The starting design is a 69-residue minibinder directed at Ribonuclease Y from Methanosarcinaceae.

Target sequence: MISREKALQILKEEGCEEKVIAHCCVVSEVAVCLARKNIEAGRDVNVEFVEIGGLLHDLGRARSHGMDHAVIGAELAQKYNLDDAILKIIKKHIGAGLTPEEANYFGLPADDYMPRTWEEKIVAHADNIVKGDEVISLKKRLKILKERGVDKESRKRVKELAHEVDFETSDEMDDRIKDKSPVFIKK

Starting design: SREEKRDKFRQLLVYYMGRGKGNFEEYKELFREKEPDVFSDNDIDVLLEAYEEAKKKMGMYEGLSGSDQ

In silico complex, binder last:
């Protein structure tokens, strides 16, 4: 398993912008917090996969901010001999996953874009409650989706994912994240 | 057909929008430069339709991606 420092270096080497790297750090910290709560609830969660998958989930934004960034991110990550579990976290992180119909609508290759493992679900949900480098409520994310024209069934799946892996309000995670701003560029 | 052309333009627009930002006039100039085999000035109305569709899809996708700023 690569280290956190190596994952951050991969983001920099591939050319991710600083704001993307900051976002990835917040998602990773939120996801690790969620993972520990899920372990306390009796679930078998690999915290290292969640941490590294969270850090690398937006790697593809080094190439594209478009509909293909998750697929590109998984492809870029292959070059670093990462566990397949990490590649799947990256590929499956959009919303609550993409149904075959949604993937087709967005022009993605035919593939499985639905989170299946706890790690995949936790990172996808963590991403849903982070906007830029700030933790937001599920209610705010759902409002954004509605305003952007995302259909009711897709929004329902985002809500159901949240209920599956997130047992508490985000207030504890927000307090933890505020004091842990990512620092990835030092001279 | 017109629909096939619009769908092709939309796919290209989504690709370009993921790699930069611009208004319709900027994408029109980009199409003149980068896509002369599929686009001519006779197709501007079809390109505009595709542009509006591509913007809608990108907005939905940005909402779903979680990393929107």
């Amino acid at each position: 398993m690569i280290s956190r420092e190596k994952a951050l270096q991969i983001l920099k080497e591939e050319g991710c912008e600083e704001k993307v790297i900051a976002h990835c750090c917040v998602v990773s910290e939120v996801a690790v917090c969620l993972a520990r709560k899920n372990i306390e609830a009796g679930r078998d969660v690999n915290v290292e996969f969640v941490e590294i998958g969270g850090l690398l989930h937006d790697l593809g934004r080094a190439r594209s901010h478009g509909m293909d960034h998750a697929v590109i991110g998984a492809e870029l990550a292959q070059k670093y001999n990462l566990d397949d579990a990490i590649l799947k976290i990256i590929k499956k992180h959009i919303g609550a996953g993409l149904t075959p119909e949604e993937a087709n609508y967005f022009g993605l290759p035919a593939d499985d874009y639905m989170p299946r493992t706890w790690e995949e679900k936790i990172v996808a949900h963590a991403d849903n409650i982070v906007k830029g480098d700030e933790v937001i409520s599920l209610k705010k994310r759902l409002k954004i989706l509605k305003e952007r024209g995302v259909d009711k069934e897709s929004r329902k799946r985002v809500k159901e994912l949240a209920h599956e892996v997130d047992f508490e309000t985000s207030d504890e995670m927000d307090d933890r994240i505020k004091d842990k701003s990512p620092v990835f560029i030092k001279k | 057909s017109r629909e096939e052309k619009r769908d092709k333009f939309r796919q290209l627009l989504v690709y370009y929008m993921g790699r930069g930002k611009g208004n319709f006039e900027e994408y029109k100039e980009l199409f003149r430069e980068k896509e002369p085999d599929v686009f001519s000035d006779n197709d501007i109305d079809v390109l505009l339709e595709a542009y509006e569709e591509a913007k809608k899809k990108m907005g939905m996708y940005e909402g779903l991606s979680g990393s929107d700023q």

All structures and effects on binding described here are computed, and none has been tested experimentally.

The binder's first helix meets target S64, H65 and D68. Its third helix lies against target M67, Y105 and F106 and reaches the target helix bearing R141, L145 and R148. The loop that follows contacts target H23, D58 and R61. Each mutant is made from the best design so far, and mutated positions always belong to the binder.

## Mutant 1

L to T at position 64 replaces a third-helix leucine that rests against target G95 and L145 and shares a backbone hydrogen bond with that glycine. The mutant is predicted to be a far weaker binder than the start. It has no reliable pose, perhaps because short, polar threonine cannot replace leucine's hydrophobic packing.

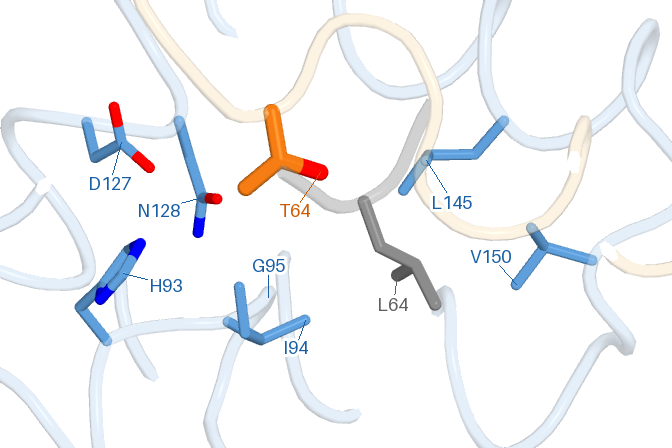
L to T at position 64, overlaid on the earlier pose, with the old side chain gray, the new one orange, and target residues including I94, G95 and L145 blue. Only one of the repeated predictions is pictured each time, with dashes for its possible hydrogen bonds; the text goes by what most predictions agree on, which may be fewer bonds.

## Mutant 2

V to M at position 14 accompanies G to Y at position 63. The first-helix valine has no steady contact, while the third-helix glycine hydrogen-bonds to target R141 through its backbone. Predicted binding is worse than that of the start. The pose is uncertain, and the two effects cannot be separated.

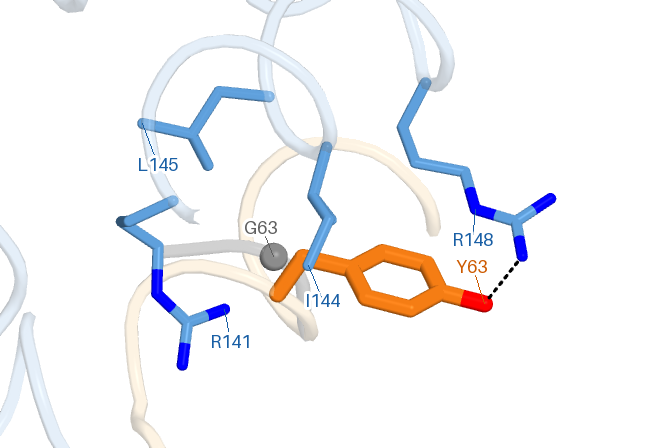
G to Y at position 63, near target R141, I144 and R148.

## Mutant 3

S to R at position 65 changes a loop serine that hydrogen-bonds to target R61. Modelled engagement is reduced relative to the start. No dependable pose emerges, but a long, positive side chain may fit poorly beside the target arginine.

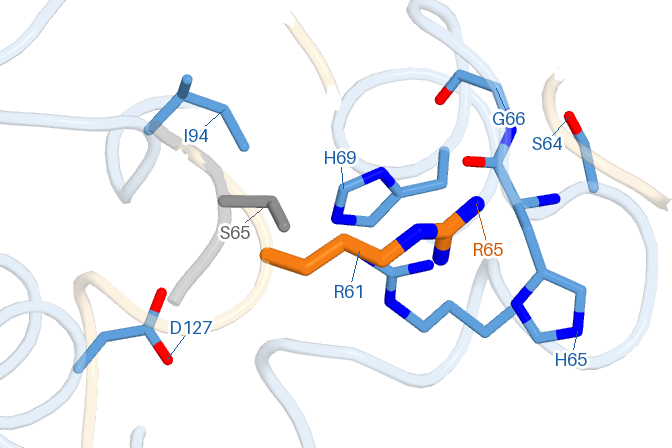
S to R at position 65, overlaid on the earlier pose near target R61, H65 and H69.

## Mutant 4

G to I at position 63 alters only the glycine bonded to target R141. The mutant is expected to be a weaker binder than the start. Its placement is unresolved; a bulky, branched residue may crowd the target or strain the end of the binder helix.

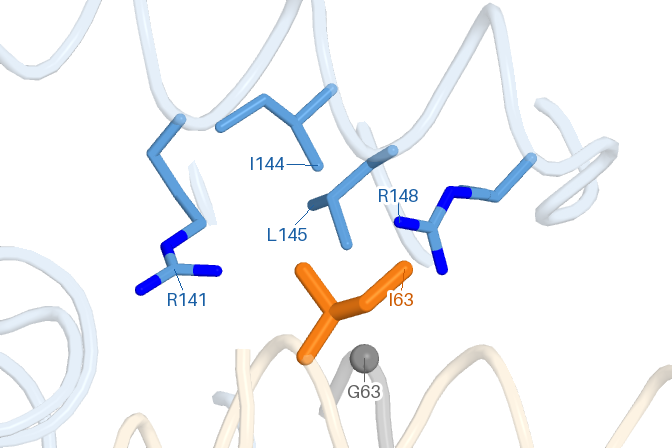
G to I at position 63, near target R141, I144 and L145.

## Mutant 5

G to Y at position 59 replaces a third-helix glycine that only grazes target R148. Predicted binding is far better than that of the start, making this the best design so far. Tyrosine lies against target R148 and hydrogen-bonds to it through the backbone, while binder V14 gains contact with target F106. The ring probably offers arginine a broad surface to rest on.

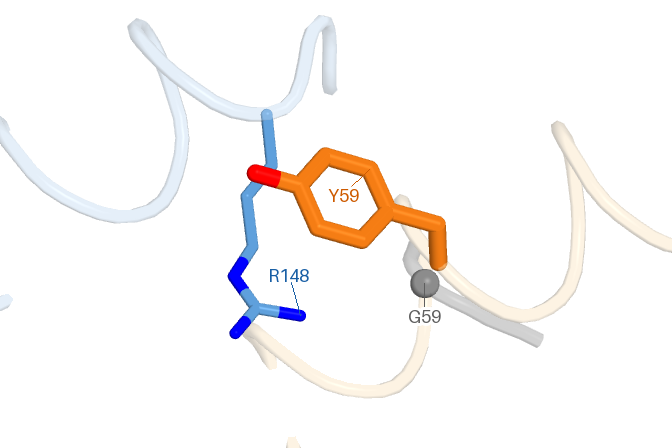
G to Y at position 59, beside target R148.

## Mutant 6

R to V at position 10 removes a first-helix arginine that touches target Y105 and hydrogen-bonds to its backbone. Computed engagement is comparable to the best design so far, and the mutation is not kept. Valine makes no lasting contact, but binder K57 now bonds to the same target backbone, which may compensate.

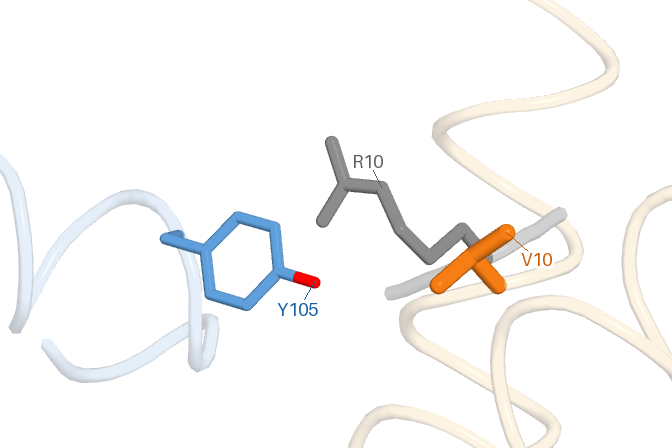
R to V at position 10, beside target Y105.

## Mutant 7

G to N at position 18 changes a first-helix glycine whose backbone pairs with that of target H65. The mutant is predicted to be a far weaker binder than the best design so far. Asparagine keeps that bond and adds contacts with target S64, G66 and D68, while binder Q11 loses its bond to target N104. These contacts do not explain so large a loss; the close backbone approach may suit glycine.

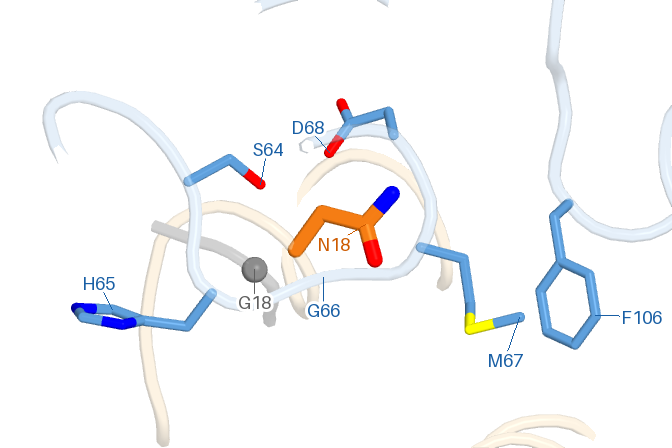
G to N at position 18, near target S64, H65 and D68.

## Mutant 8

E to Y at position 53 accompanies Y to I at position 61, both in the third helix. The glutamate brushes target Y105, while the original tyrosine contacts target M67 and F106 and hydrogen-bonds to target E102. Predicted binding is far worse than that of the best design so far, with no reliable pose. Losing the ring at position 61 is a plausible cause, though neither mutation is isolated.

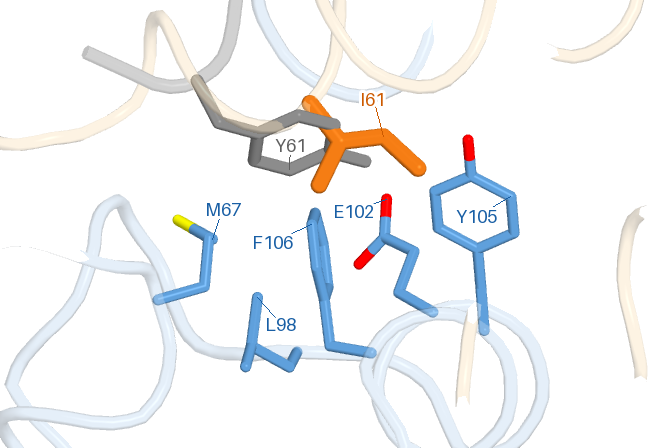
Y to I at position 61, near target M67, E102 and F106.

## Mutant 9

Q to L at position 11 accompanies G to Y at position 63. The first-helix glutamine hydrogen-bonds to the backbone of target N104, and the glycine to target R141. Modelled engagement falls far below the best design so far. Leucine loses the glutamine's bond, whereas tyrosine keeps the glycine's and adds contacts with target I144 and R148. The lost bond, the added bulk or both may be responsible.

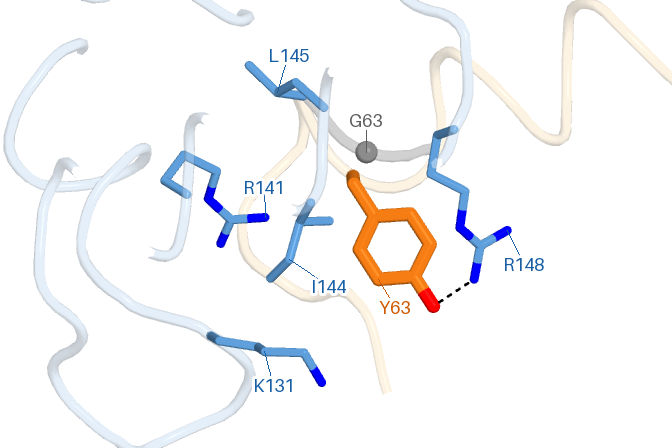
G to Y at position 63, near target R141, I144 and R148.

## Mutant 10

Y to N at position 59 removes the ring lying against target R148. The mutant is expected to be a far weaker binder than the best design so far. Asparagine still touches that arginine and adds hydrogen bonds to it, but several first-helix contacts disappear. Polar bonds apparently cannot substitute for the aromatic surface.

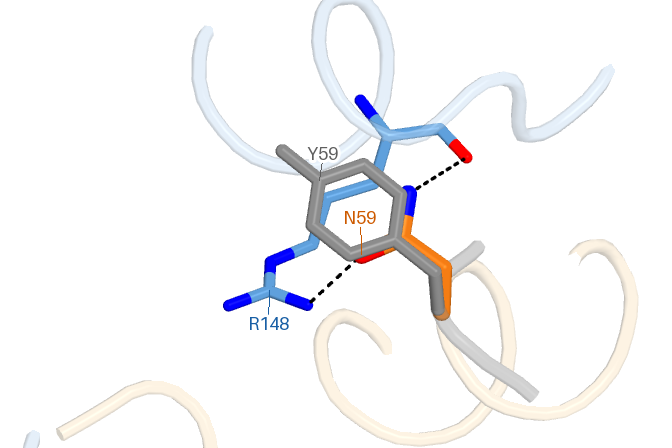
Y to N at position 59, beside target R148.

## Mutant 11

S to W at position 65 replaces the serine bonded to target R61. Predicted binding is far worse than that of the best design so far. The pose is uncertain, but together with the arginine mutant this suggests little room for large side chains.

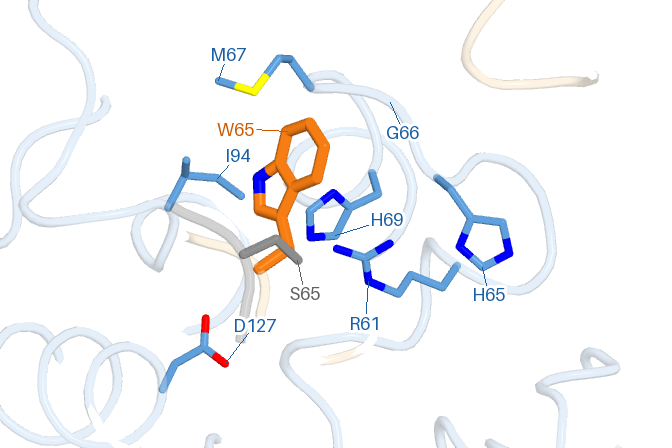
S to W at position 65, near target R61, H69 and I94.

## Mutant 12

G to F at position 18 and S to D at position 65 alter residues bonded to target H65 and R61, respectively. Computed engagement is greatly reduced relative to the best design so far. No clear pose emerges. Phenylalanine may obstruct the backbone approach, but aspartate's share is unknown.

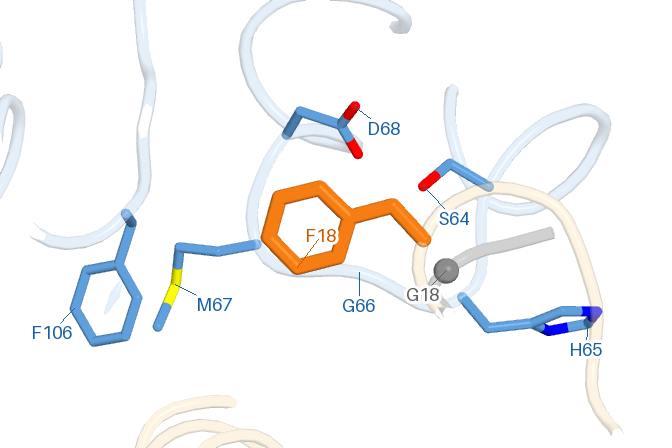
G to F at position 18, near target S64, H65 and D68.

## Mutant 13

S to E at position 67 changes a loop serine that hydrogen-bonds to target H23, D58 and R61. The mutant is predicted to be a weaker binder than the best design so far. Glutamate forms a salt bridge with target R61 but loses the other partners, and binder G66 loses its backbone bond to target G132. The charge pair probably cannot repay the disrupted network.

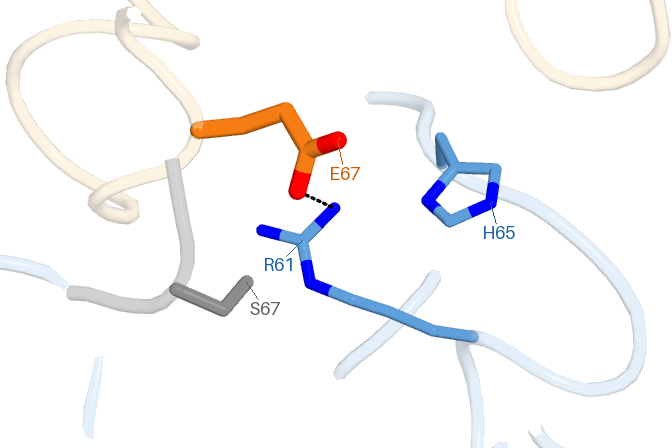
S to E at position 67, near target R61 and H65, with the old binder overlaid on the new pose.

## Mutant 14

R to V at position 10 accompanies K to M at position 57. Both original residues touch target Y105, and the third-helix lysine also touches target F106. Predicted binding is on par with the best design so far, which stays unchanged. Valine loses contact, while methionine keeps both aromatic partners and adds target M67. Position 57 thus seems not to need a charge.

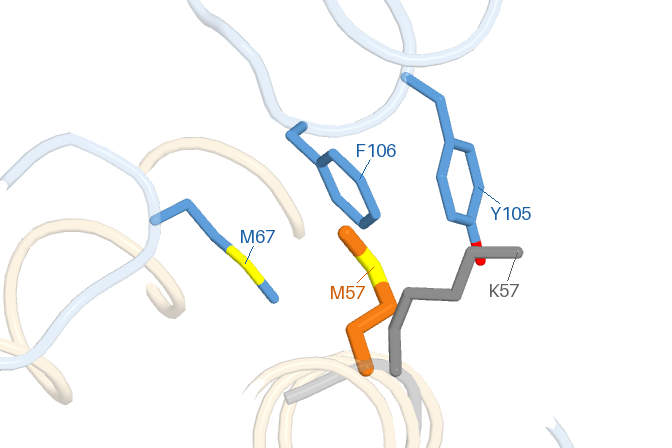
K to M at position 57, near target M67, Y105 and F106.

## Mutant 15

Q to K at position 11 accompanies K to I at position 57. The old residues respectively bond to the backbone of target N104 and rest against target Y105 and F106. Modelled engagement improves on the best design so far, and both mutations are carried forward. The new lysine keeps the backbone bond, adds one to the side chain of target N104 and touches target G107. Isoleucine retains both aromatic partners. Either the extra bond or the more hydrophobic packing could account for the gain.

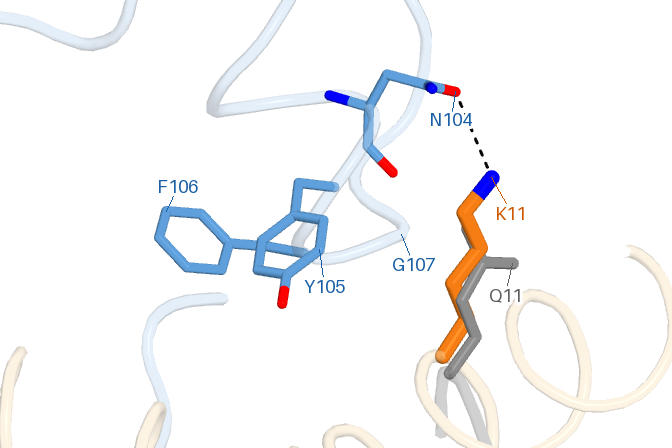
Q to K at position 11, near target N104 and G107.

## Mutant 16

Y to W at position 61 enlarges a ring resting on target M67. The mutant is predicted to bind about as well as the best design so far and is not kept. Tryptophan contacts target G66, M67, H69 and I94, suggesting that the site accepts either aromatic residue.

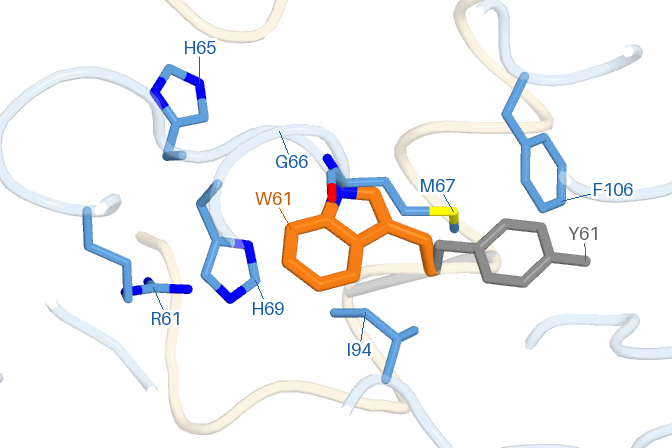
Y to W at position 61, near target M67, H69 and I94.

## Mutant 17

K to L at position 11 accompanies G to Q at position 18. The lysine hydrogen-bonds to target N104, and the glycine backbone to target S64 and H65. Predicted binding is far worse than that of the best design so far. Leucine only skims the surface, while glutamine adds bonds to target M67 and D68. The result echoes earlier losses involving these positions, without isolating either.

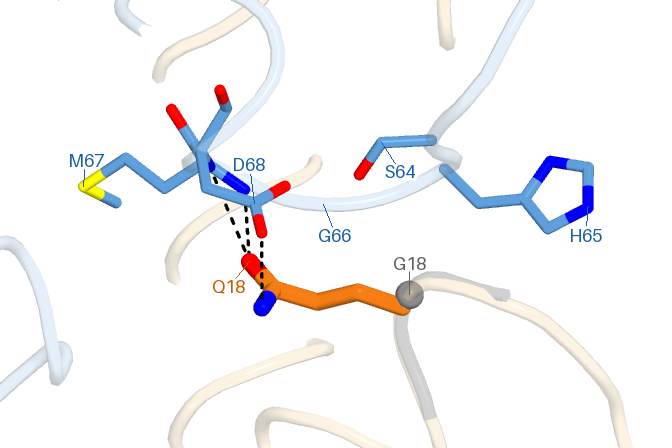
G to Q at position 18, near target H65, M67 and D68.

## Mutant 18

V to L at position 14 lengthens a side chain that scarcely reaches target F106. The mutant is predicted to be a stronger binder than the best design so far and is kept. Leucine settles against that ring, and binder M58 gains contact with target G66. The extra reach probably closes a hydrophobic gap.

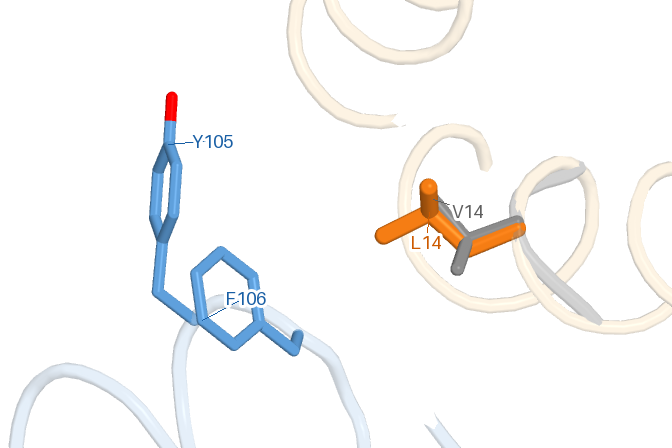
V to L at position 14, near target Y105 and F106.

## Final design and target preferences

The best design overall is mutant 18, which is predicted to bind far better than the start. It carries Q to K at position 11, V to L at position 14, K to I at position 57 and G to Y at position 59.

Final design: SREEKRDKFRKLLLYYMGRGKGNFEEYKELFREKEPDVFSDNDIDVLLEAYEEAKKIMYMYEGLSGSDQ

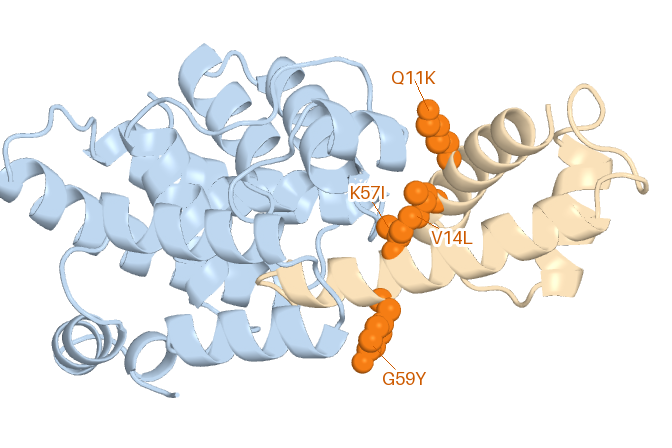
The final complex, with the target pale blue, the binder pale orange, and side chains that differ from the start as orange spheres.

The predictions favor an aromatic residue at binder position 59 against target R148, and leucine at position 14 against target F106. They also favor lysine at position 11, bonded to target N104, together with isoleucine at position 57 on target Y105 and F106. Position 61 accepts tyrosine or tryptophan beside target M67, and position 64 prefers leucine against target I94 and L145. Arginine at position 10 appears dispensable.

Elsewhere the models favor small binder residues: glycine at positions 18 and 63, whose backbones bond to target H65 and R141, and serine at positions 65 and 67 near target R61. They argue against enlarging these residues, even when doing so adds contacts, and against placing short polar side chains at positions 59 or 64.